# Reading a minibinder's interface with a TRZ/ATZ family protein

Our starting design is a helical minibinder of 64 residues, seated against a TRZ/ATZ family protein from an Acidobacteriota bacterium.

Target sequence, possibly one domain of the protein: MPFHPTHLNLPLTGAVLDGLRAGDSVELSGAVISFRDATAARLMRALEAGEPLPVSLKNEILYAVGPSPPKPGQIIGSAGPTTTARMARFLPTLFAAGVRAVIGKGELHGDEMTPFLTHGAVYFAAIGGLGALLAKQISSATVVGYDDLGPEALYALEITAFPAVVIIDRQGRNFHETARAHWKRR

Starting binder: MLSEKEILDLFIEARGYGGIAEIFANSLTVEELKEALKEIKEENPNLYEYLVADAKEAVREKRQ

Predicted starting complex, target first:
């Protein structure tokens, strides 16, 4: 498995996504859309009703982040990833709307992987957790919708060299399979 | 400075809380993880430092 980071500028094209392989180390720079349960539920209701969204999701990357008000001197509050499994029920609809990838944390099992496989979406696991390291990689945060939801509003985040590992690629490979295949032969 | 064993123990303890460190610890046996960390440290020391920092942060949050 390559452990040299591939630097990716957002938004990602289909060709770039097709080239990503589970186990790849990446550094992401550009805009992502952050979300949580309440925001996902509102987006789902709008999509089901055929209503306009506050921002297009086409070709976007979603960052599953915990809500928190920013502390003095911070651009955004706690911006650490939340577990991707907790958002899994929303992903079929969001991927159908054109979302190409999710940044989150934690493993996905069984049914939770299915939306990624069905839509050819990529799962990035964030490196560096919730701490000061991730805060340095977020240079701006702007509410782009549902501001009445406070910390769970829809945010556009600018990230710079955000470290992540590909966990599920567009070909349906997962990190568990590729990591074990690599180190098992050693 | 943490020893190789102490770092390995951090990854194992990070299960349930850590971001990428948890995925590494759950994807590999203990012996495979030991070899993976050695290889990563040699071939991509920046990634190694990120992974170790991720594991430390996860354990710190878990113990709180």
């Amino acid at each position: 498995m390559p452990f040299h980071p591939t630097h990716l500028n957002l938004p990602l094209t289909g060709a770039v996504l097709d080239g990503l392989r589970a186990g790849d180390s990446v550094e992401l720079s550009g805009a992502v859309i952050s979300f949580r349960d309440a925001t996902a539920a509102r987006l789902m209701r709008a999509l089901e009703a055929g209503e306009p969204l506050p921002v297009s999701l086409k070709n976007e990357i979603l960052y599953a982040v915990g809500p928190s008000p920013p502390k003095p001197g911070q651009i955004i509050g706690s911006a650490g990833p939340t577990t991707t499994a907790r958002m899994a029920r929303f992903l079929p609809t969001l991927f159908a709307a054109g979302v190409r990838a999710v940044i989150g944390k934690g493993e996905l099992h069984g049914d939770e992987m299915t939306p990624f496989l069905t839509h050819g979406a990529v799962y990035f696991a964030a490196i560096g957790g919730l701490g000061a390291l991730l805060a340095k990689q977020i240079s701006s945060a702007t509410v782009v919708g549902y501001d009445d939801l406070g910390p769970e509003a829809l945010y556009a985040l600018e990230i710079t060299a955000f470290p992540a590992v590909v966990i599920i690629d567009r070909q349906g490979r997962n990190f568990h399979e590729t990591a074990r295949a690599h180190w098992k032969r050693r | 400075m943490l020893s190789e064993k102490e770092i390995l123990d951090l990854f194992i303890e990070a299960r349930g809380y850590g971001g990428i460190a948890e995925i590494f610890a759950n994807s590999l046996t203990v012996e495979e993880l030991k070899e993976a960390l050695k290889e990563i440290k040699e071939e991509n020391p920046n990634l190694y430092e990120y992974l170790v920092a991720d594991a430390k942060e996860a354990v710190r949050e878990k113990r709180q």

On the binder's helix 2, Ile20 meets target Ile127 and Val165, while Ile23 and Phe24 rest against target Phe175. Helix 3 lays Ala36 and Ile40 on target Trp183, and its Glu32 pairs with target Arg180. Helix 4 sets Tyr50 against target Ile127, Leu133 and Pro163.

Every structure and binding outcome here comes from computation rather than experiment. Each candidate is compared with the parent sequence, meaning the best design so far.

## 1. Position 40

Q: Would p.Ile40Asn strengthen the binder's grip on the target?

A: No, the predicted grip is far weaker. In the parent sequence, Ile40 on helix 3 lies against target Phe3 and Trp183; with asparagine, the binder cannot be placed reliably. A polar amide is probably a poor substitute for hydrocarbon beside these rings, and Ile40 stays.

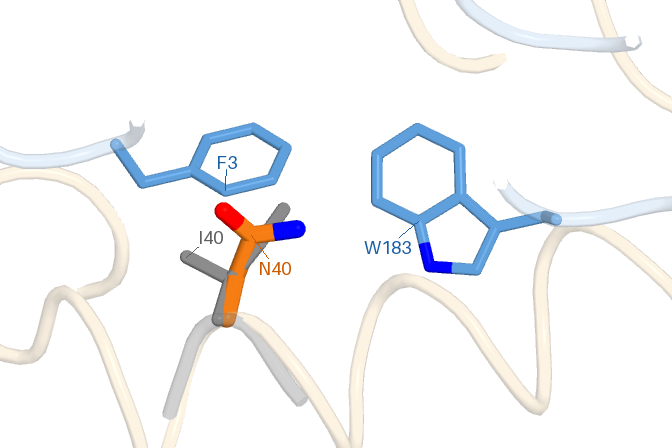
The change p.Ile40Asn is overlaid on the parent's pose, with the old side chain gray, the new one orange, and target Phe3 and Trp183 blue. Here and below, any dashes link polar atoms that lie close in one sampled model; the discussion ignores those that don't recur across predictions.

## 2. Positions 46 and 61

Q: In short, what is the expected effect of p.Asn46Trp + p.Glu61Tyr?

A: It is expected to enhance binding, and both helix 4 changes enter the parent sequence. Asn46 has no lasting contact, whereas Trp46 reaches target Phe3, Pro5, Ser25, Ile127 and Pro163 and hydrogen-bonds to target Glu27. An indole suits such a mixed patch, offering a broad face and an NH donor.

Position 61 merely stops grazing target Leu130, so tryptophan is the likelier contributor, though neither change is tested alone. The pose also shifts, parting binder Asn26 from target Glu107.

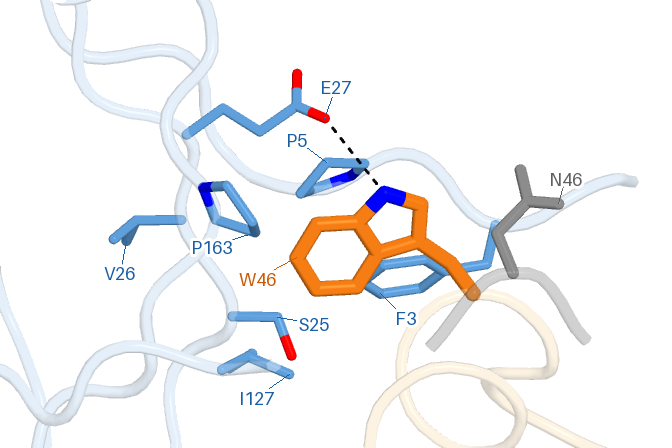
The change p.Asn46Trp appears among target Phe3, Pro5, Ser25, Glu27, Ile127 and Pro163.

## 3. Position 27

Q: How does binding shift, if at all, with p.Ser27Ala?

A: It is predicted to shift downward, so the parent sequence stands. Ser27 on helix 2 touches target Arg180, and the alanine candidate has no dependable pose. The hydroxyl may suit this polar neighbour, but the contacts do not settle the cause.

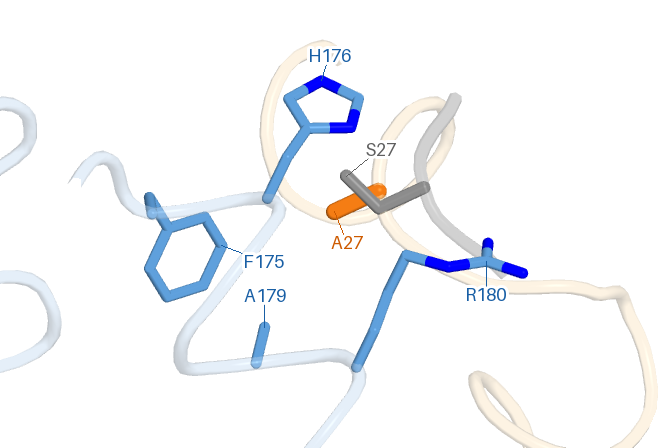
The change p.Ser27Ala appears with target Phe175, His176, Ala179 and Arg180.

## 4. Positions 24 and 28

Q: Before we consider keeping p.Phe24Ala + p.Leu28Ile, does it hurt binding?

A: Yes, predicted binding suffers badly, and we keep neither change. Phe24 on helix 2 covers target Phe175 and Trp183, and Leu28 in the following loop also leans on that tryptophan. The candidate's placement is uncertain. Removing a ring while rebranching a nearby side chain plausibly spoils this hydrophobic cluster.

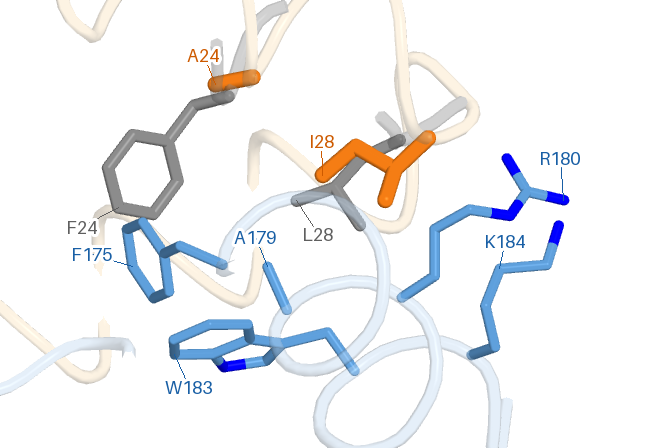
The changes p.Phe24Ala + p.Leu28Ile are overlaid on the parent's pose near target Phe175, Ala179 and Trp183.

## 5. Positions 27 and 50

Q: If we swap in p.Ser27Leu + p.Tyr50Phe, does the binder hold on any differently?

A: Yes, it holds on better in the model, and both changes carry forward. Leu27 keeps serine's contact with target Arg180, adds target Ala179 and makes a backbone hydrogen bond to target Lys184. On helix 4, Phe50 retains target Ile127 and Pro163 and adds Ala126, Ala164 and Val165. Both changes seem to improve nonpolar packing, although this candidate cannot divide the credit.

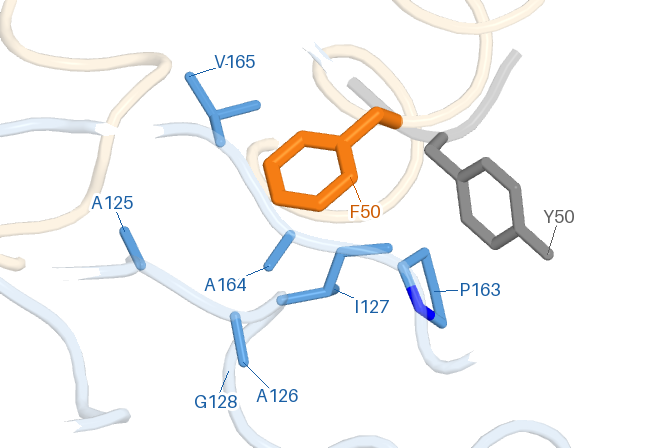
The change p.Tyr50Phe appears beside target Ala126, Ile127, Pro163, Ala164 and Val165.

## 6. Positions 32 and 47

Q: Is p.Glu32Lys + p.Leu47Gln affinity-enhancing, affinity-reducing or affinity-neutral?

A: Strongly affinity-reducing, as computed, so it is dropped. Glu32 on helix 3 now forms a salt bridge with target Lys184 and a hydrogen bond to the backbone of target Arg185. Lys32 loses both and only grazes target Arg186, as charge repulsion would suggest. On helix 4, Gln47 trades leucine's faint contact with target Ser25 and Val165 for a hydrogen bond to the target's Gly23 backbone; it may share the blame.

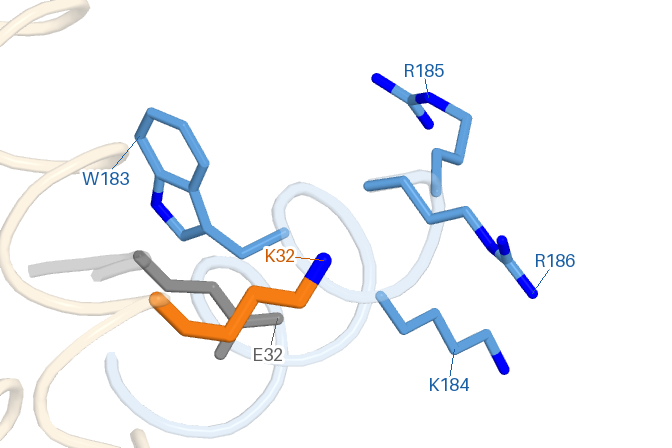
The change p.Glu32Lys appears with target Trp183, Lys184, Arg185 and Arg186.

## 7. Positions 32 and 57

Q: Would p.Glu32Ala + p.Glu57Asn strengthen the grip?

A: No, it weakens the modelled grip, and the parent sequence remains. Ala32 gives up glutamate's bonds to target Lys184 and Arg185. Asn57 on helix 4 stays against target Gly128 and Gly129 and gains a hydrogen bond to the former's backbone. That gain apparently fails to repay the lost acid.

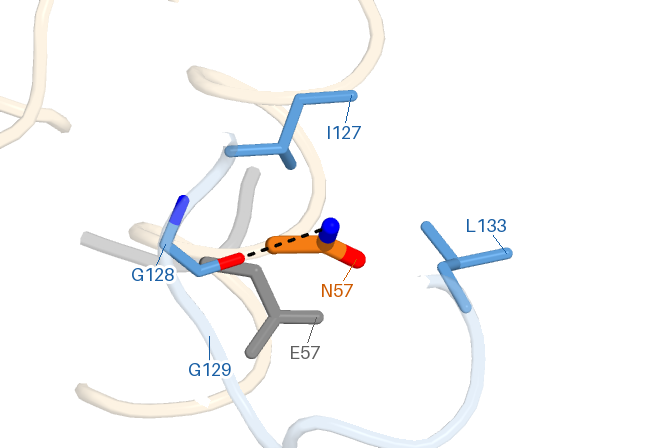
The change p.Glu57Asn appears beside target Ile127, Gly128, Gly129 and Leu133.

## 8. Positions 36 and 47

Q: What effect should we expect from p.Ala36Lys + p.Leu47Lys?

A: It is expected to diminish binding greatly, and is set aside. Ala36 sits on target Trp183, while Leu47 brushes target Ser25 and Val165. With the lysines, no trustworthy pose emerges. Long, charged side chains may be costly in these largely nonpolar surroundings, but either change could be responsible.

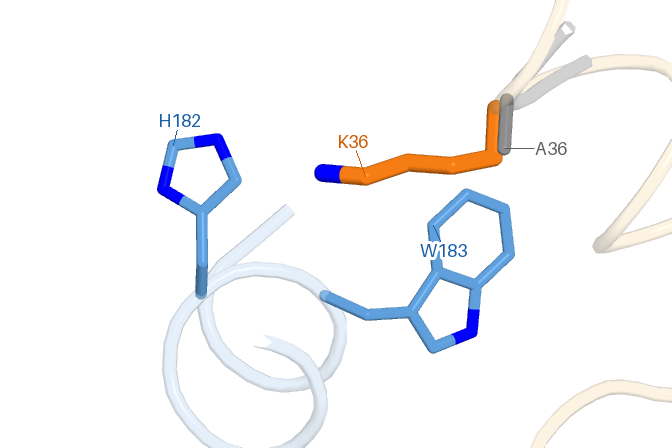
The change p.Ala36Lys appears with target His182 and Trp183.

## 9. Position 36

Q: Which way, if any, does binding shift with p.Ala36Val?

A: Predicted binding shifts upward, and Val36 joins the parent sequence. Like alanine, it rests on target Trp183, and its extra methyl groups probably fill the space more fully. Elsewhere, binder Phe24 gains target Ala179 and binder Glu43 hydrogen-bonds to target His182, while binder Leu28 leaves the tryptophan. Some benefit may therefore come from resettling the interface.

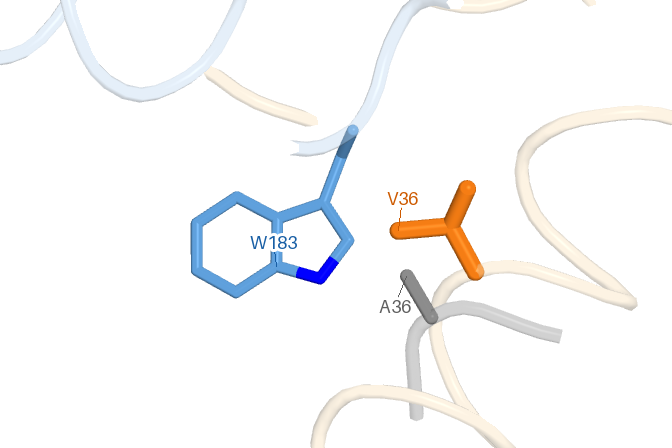
The change p.Ala36Val appears against target Trp183.

## 10. Positions 24 and 26

Q: Does p.Phe24Asn + p.Asn26His hurt binding?

A: Yes, computed binding suffers greatly, and both helix 2 changes are discarded. Phe24 spans target Phe175, Ala179 and Trp183, whereas Asn24 only skims target Ala179 and Arg180. His26 brings a faint touch on target Glu107, where asparagine has no steady partner. Losing the ring is the likelier cause, consistent with candidate 4, though neither isolates it.

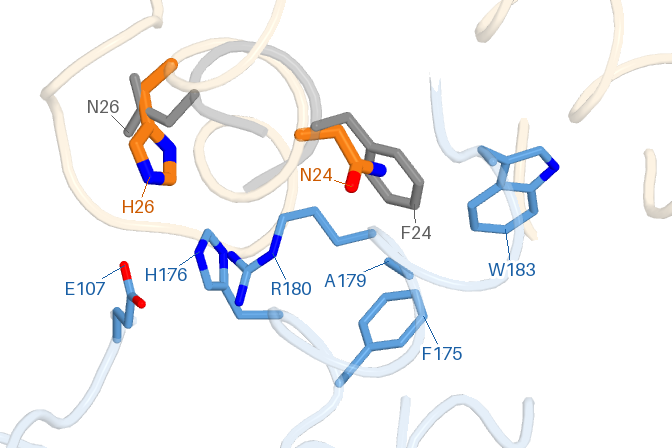
The changes p.Phe24Asn + p.Asn26His appear with target Glu107, Phe175, Ala179, Arg180 and Trp183.

## 11. Positions 43 and 47

Q: With p.Glu43Arg + p.Leu47Gln, does the binder hold the target any differently?

A: Yes, it is predicted to lose much of its hold, so the parent sequence stays. The changes replace helix 3's hydrogen-bond partner for target His182 and a leucine lightly touching target Ser25, Val165 and Trp183. The resulting pose is too uncertain to read. Charge reversal, lost hydrophobicity or both could explain the decline.

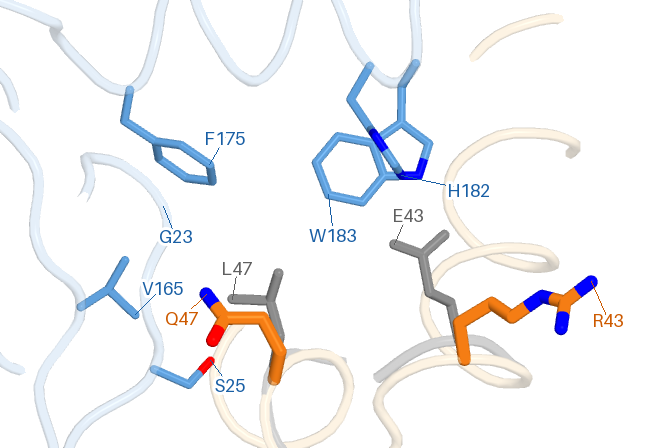
The changes p.Glu43Arg + p.Leu47Gln are overlaid on the parent's pose near target Ser25, Val165, His182 and Trp183.

## 12. Positions 23 and 27

Q: How would you categorise p.Ile23Ala + p.Leu27Lys: enhancing, reducing or neutral for affinity?

A: Sharply reducing, by prediction, and it goes no further. On helix 2, Ile23 contacts target Glu107, Phe175 and His176, and Leu27 contacts target Ala179, Arg180 and Lys184. The candidate finds no convincing seat. Alanine probably leaves a gap, while lysine brings positive charge to an already positive surface.

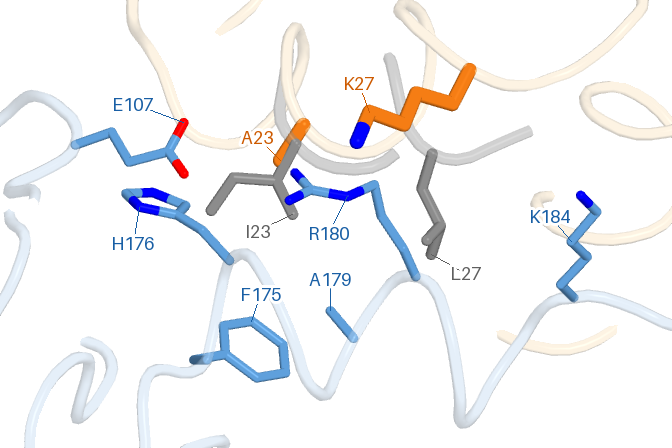
The changes p.Ile23Ala + p.Leu27Lys appear with target Glu107, Phe175, His176, Arg180 and Lys184.

## 13. Position 50

Q: Would p.Phe50Tyr tighten the grip?

A: No, the predicted grip weakens, and Phe50 stays. Tyrosine gains a hydrogen bond to the backbone of target Ala125 and keeps most of the packing, but loses target Pro163. This reversal isolates the hydroxyl: burying it, or moving the ring to accommodate it, may cost more than the new bond returns.

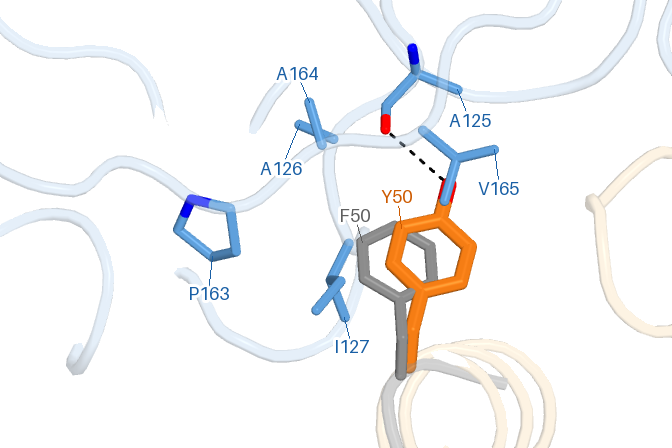
The change p.Phe50Tyr appears among target Ala125, Ile127, Pro163 and Val165.

## 14. Positions 27 and 43

Q: Briefly, what is the expected effect of p.Leu27Ser + p.Glu43Lys?

A: It is expected to diminish binding severely, so neither change survives. Ser27 keeps target Arg180 and makes a backbone hydrogen bond to target Lys184, but no longer reaches target Ala179. Lys43 abandons target His182 and scarcely meets target Phe3. Binder Phe24 also comes away from target Phe175 and Ala179, suggesting that the pair loosens neighbouring packing.

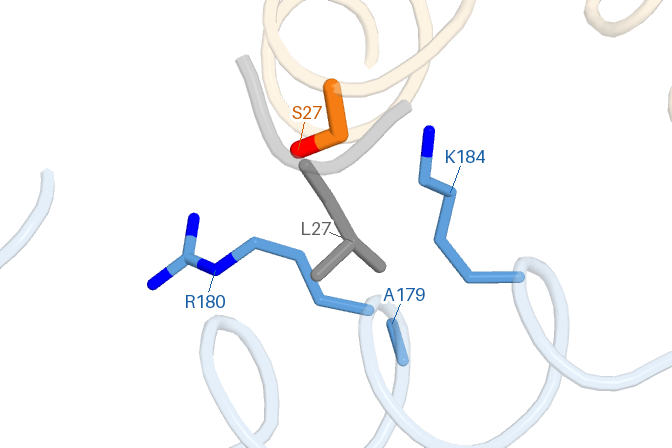
The change p.Leu27Ser appears beside target Ala179, Arg180 and Lys184.

## 15. Positions 46 and 50

Q: How does binding shift, if at all, with p.Trp46Glu + p.Phe50Tyr?

A: It shifts far downward in the model, leaving the parent sequence unchanged. The parent's two helix 4 rings both touch target Pro163 and Ala164; the candidate has no reliable placement. Tyrosine is already unfavorable alone, and glutamate probably compounds this by removing the indole's broad packing and putting an acid near target Glu27.

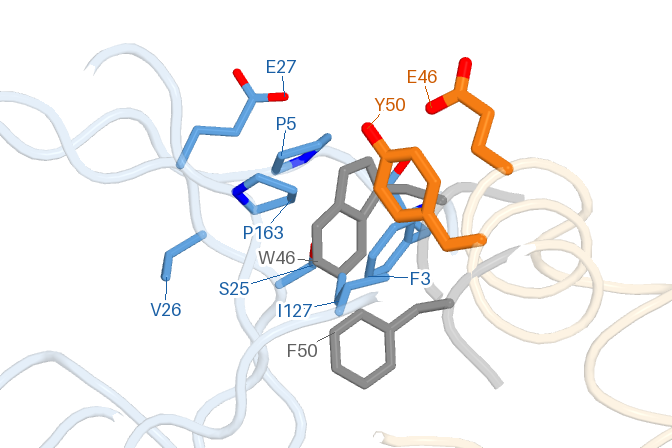
The changes p.Trp46Glu + p.Phe50Tyr appear with target Phe3, Pro5, Glu27, Ile127 and Pro163.

## 16. Position 27

Q: Would p.Leu27Glu hurt binding?

A: Yes, predicted binding suffers, and leucine stays. In place of leucine's packing on target Ala179, Arg180 and Lys184, the glutamate forms a salt bridge with that arginine and hydrogen bonds with target His176 and Arg186. Binder Glu32 meanwhile switches its salt bridge from target Lys184 to Arg186. These polar contacts, which compete with water, seem worth less than the packing they replace.

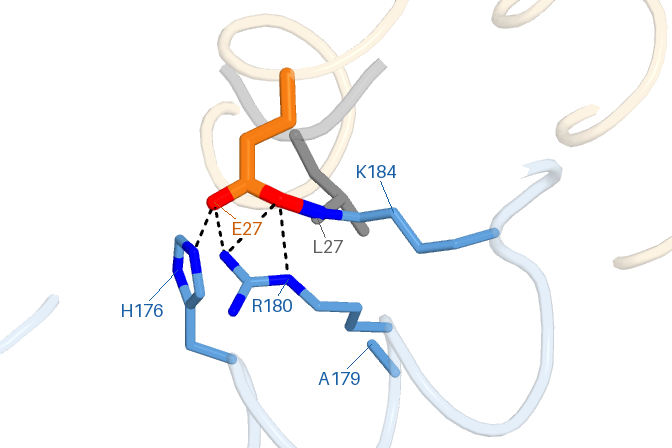
The change p.Leu27Glu appears with target His176, Ala179, Arg180 and Lys184.

## What this target wants

The best design is candidate 9, which carries p.Ser27Leu + p.Ala36Val + p.Asn46Trp + p.Tyr50Phe + p.Glu61Tyr. It is predicted to bind far better than the start, with a confidently modelled interface.

Final binder: MLSEKEILDLFIEARGYGGIAEIFANLLTVEELKEVLKEIKEENPWLYEFLVADAKEAVRYKRQ

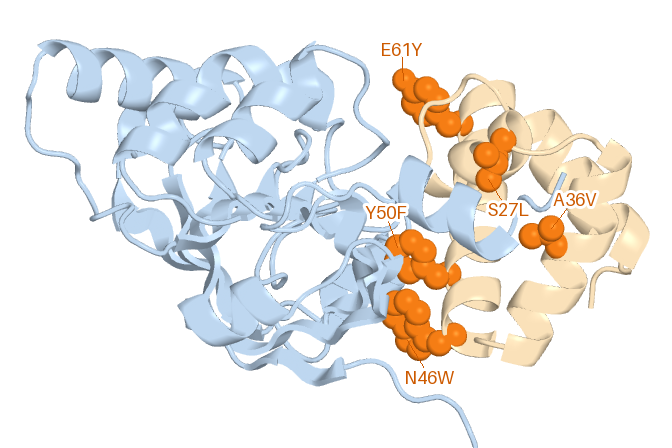
The final complex shows the target in pale blue and the binder in pale orange, with side chains that differ from the start as orange spheres.

The predictions favor hydrophobic coverage of the target helix bearing Phe175, Ala179 and Trp183. The binder supplies it with isoleucines at 20, 23 and 40, an aromatic ring at 24, leucine at 27 and a compact valine at 36. On helix 4, they favor tryptophan at 46, reaching target Phe3, Pro5 and Glu27, and phenylalanine over tyrosine at 50, beside target Ile127 and Pro163. Binder Tyr61 has no demonstrated role.

Around this core, they favor keeping binder Glu32 near target Lys184, binder Glu43 near target His182, and leucine at 47, although that evidence comes from paired changes.

They disfavor candidates that shrink the hydrophobic anchors or make them polar, and those that put positive charge at binder positions 27, 32, 36, 43 or 47. At 27 and 50, the predictions prefer close nonpolar packing even when a polar replacement offers a new hydrogen bond.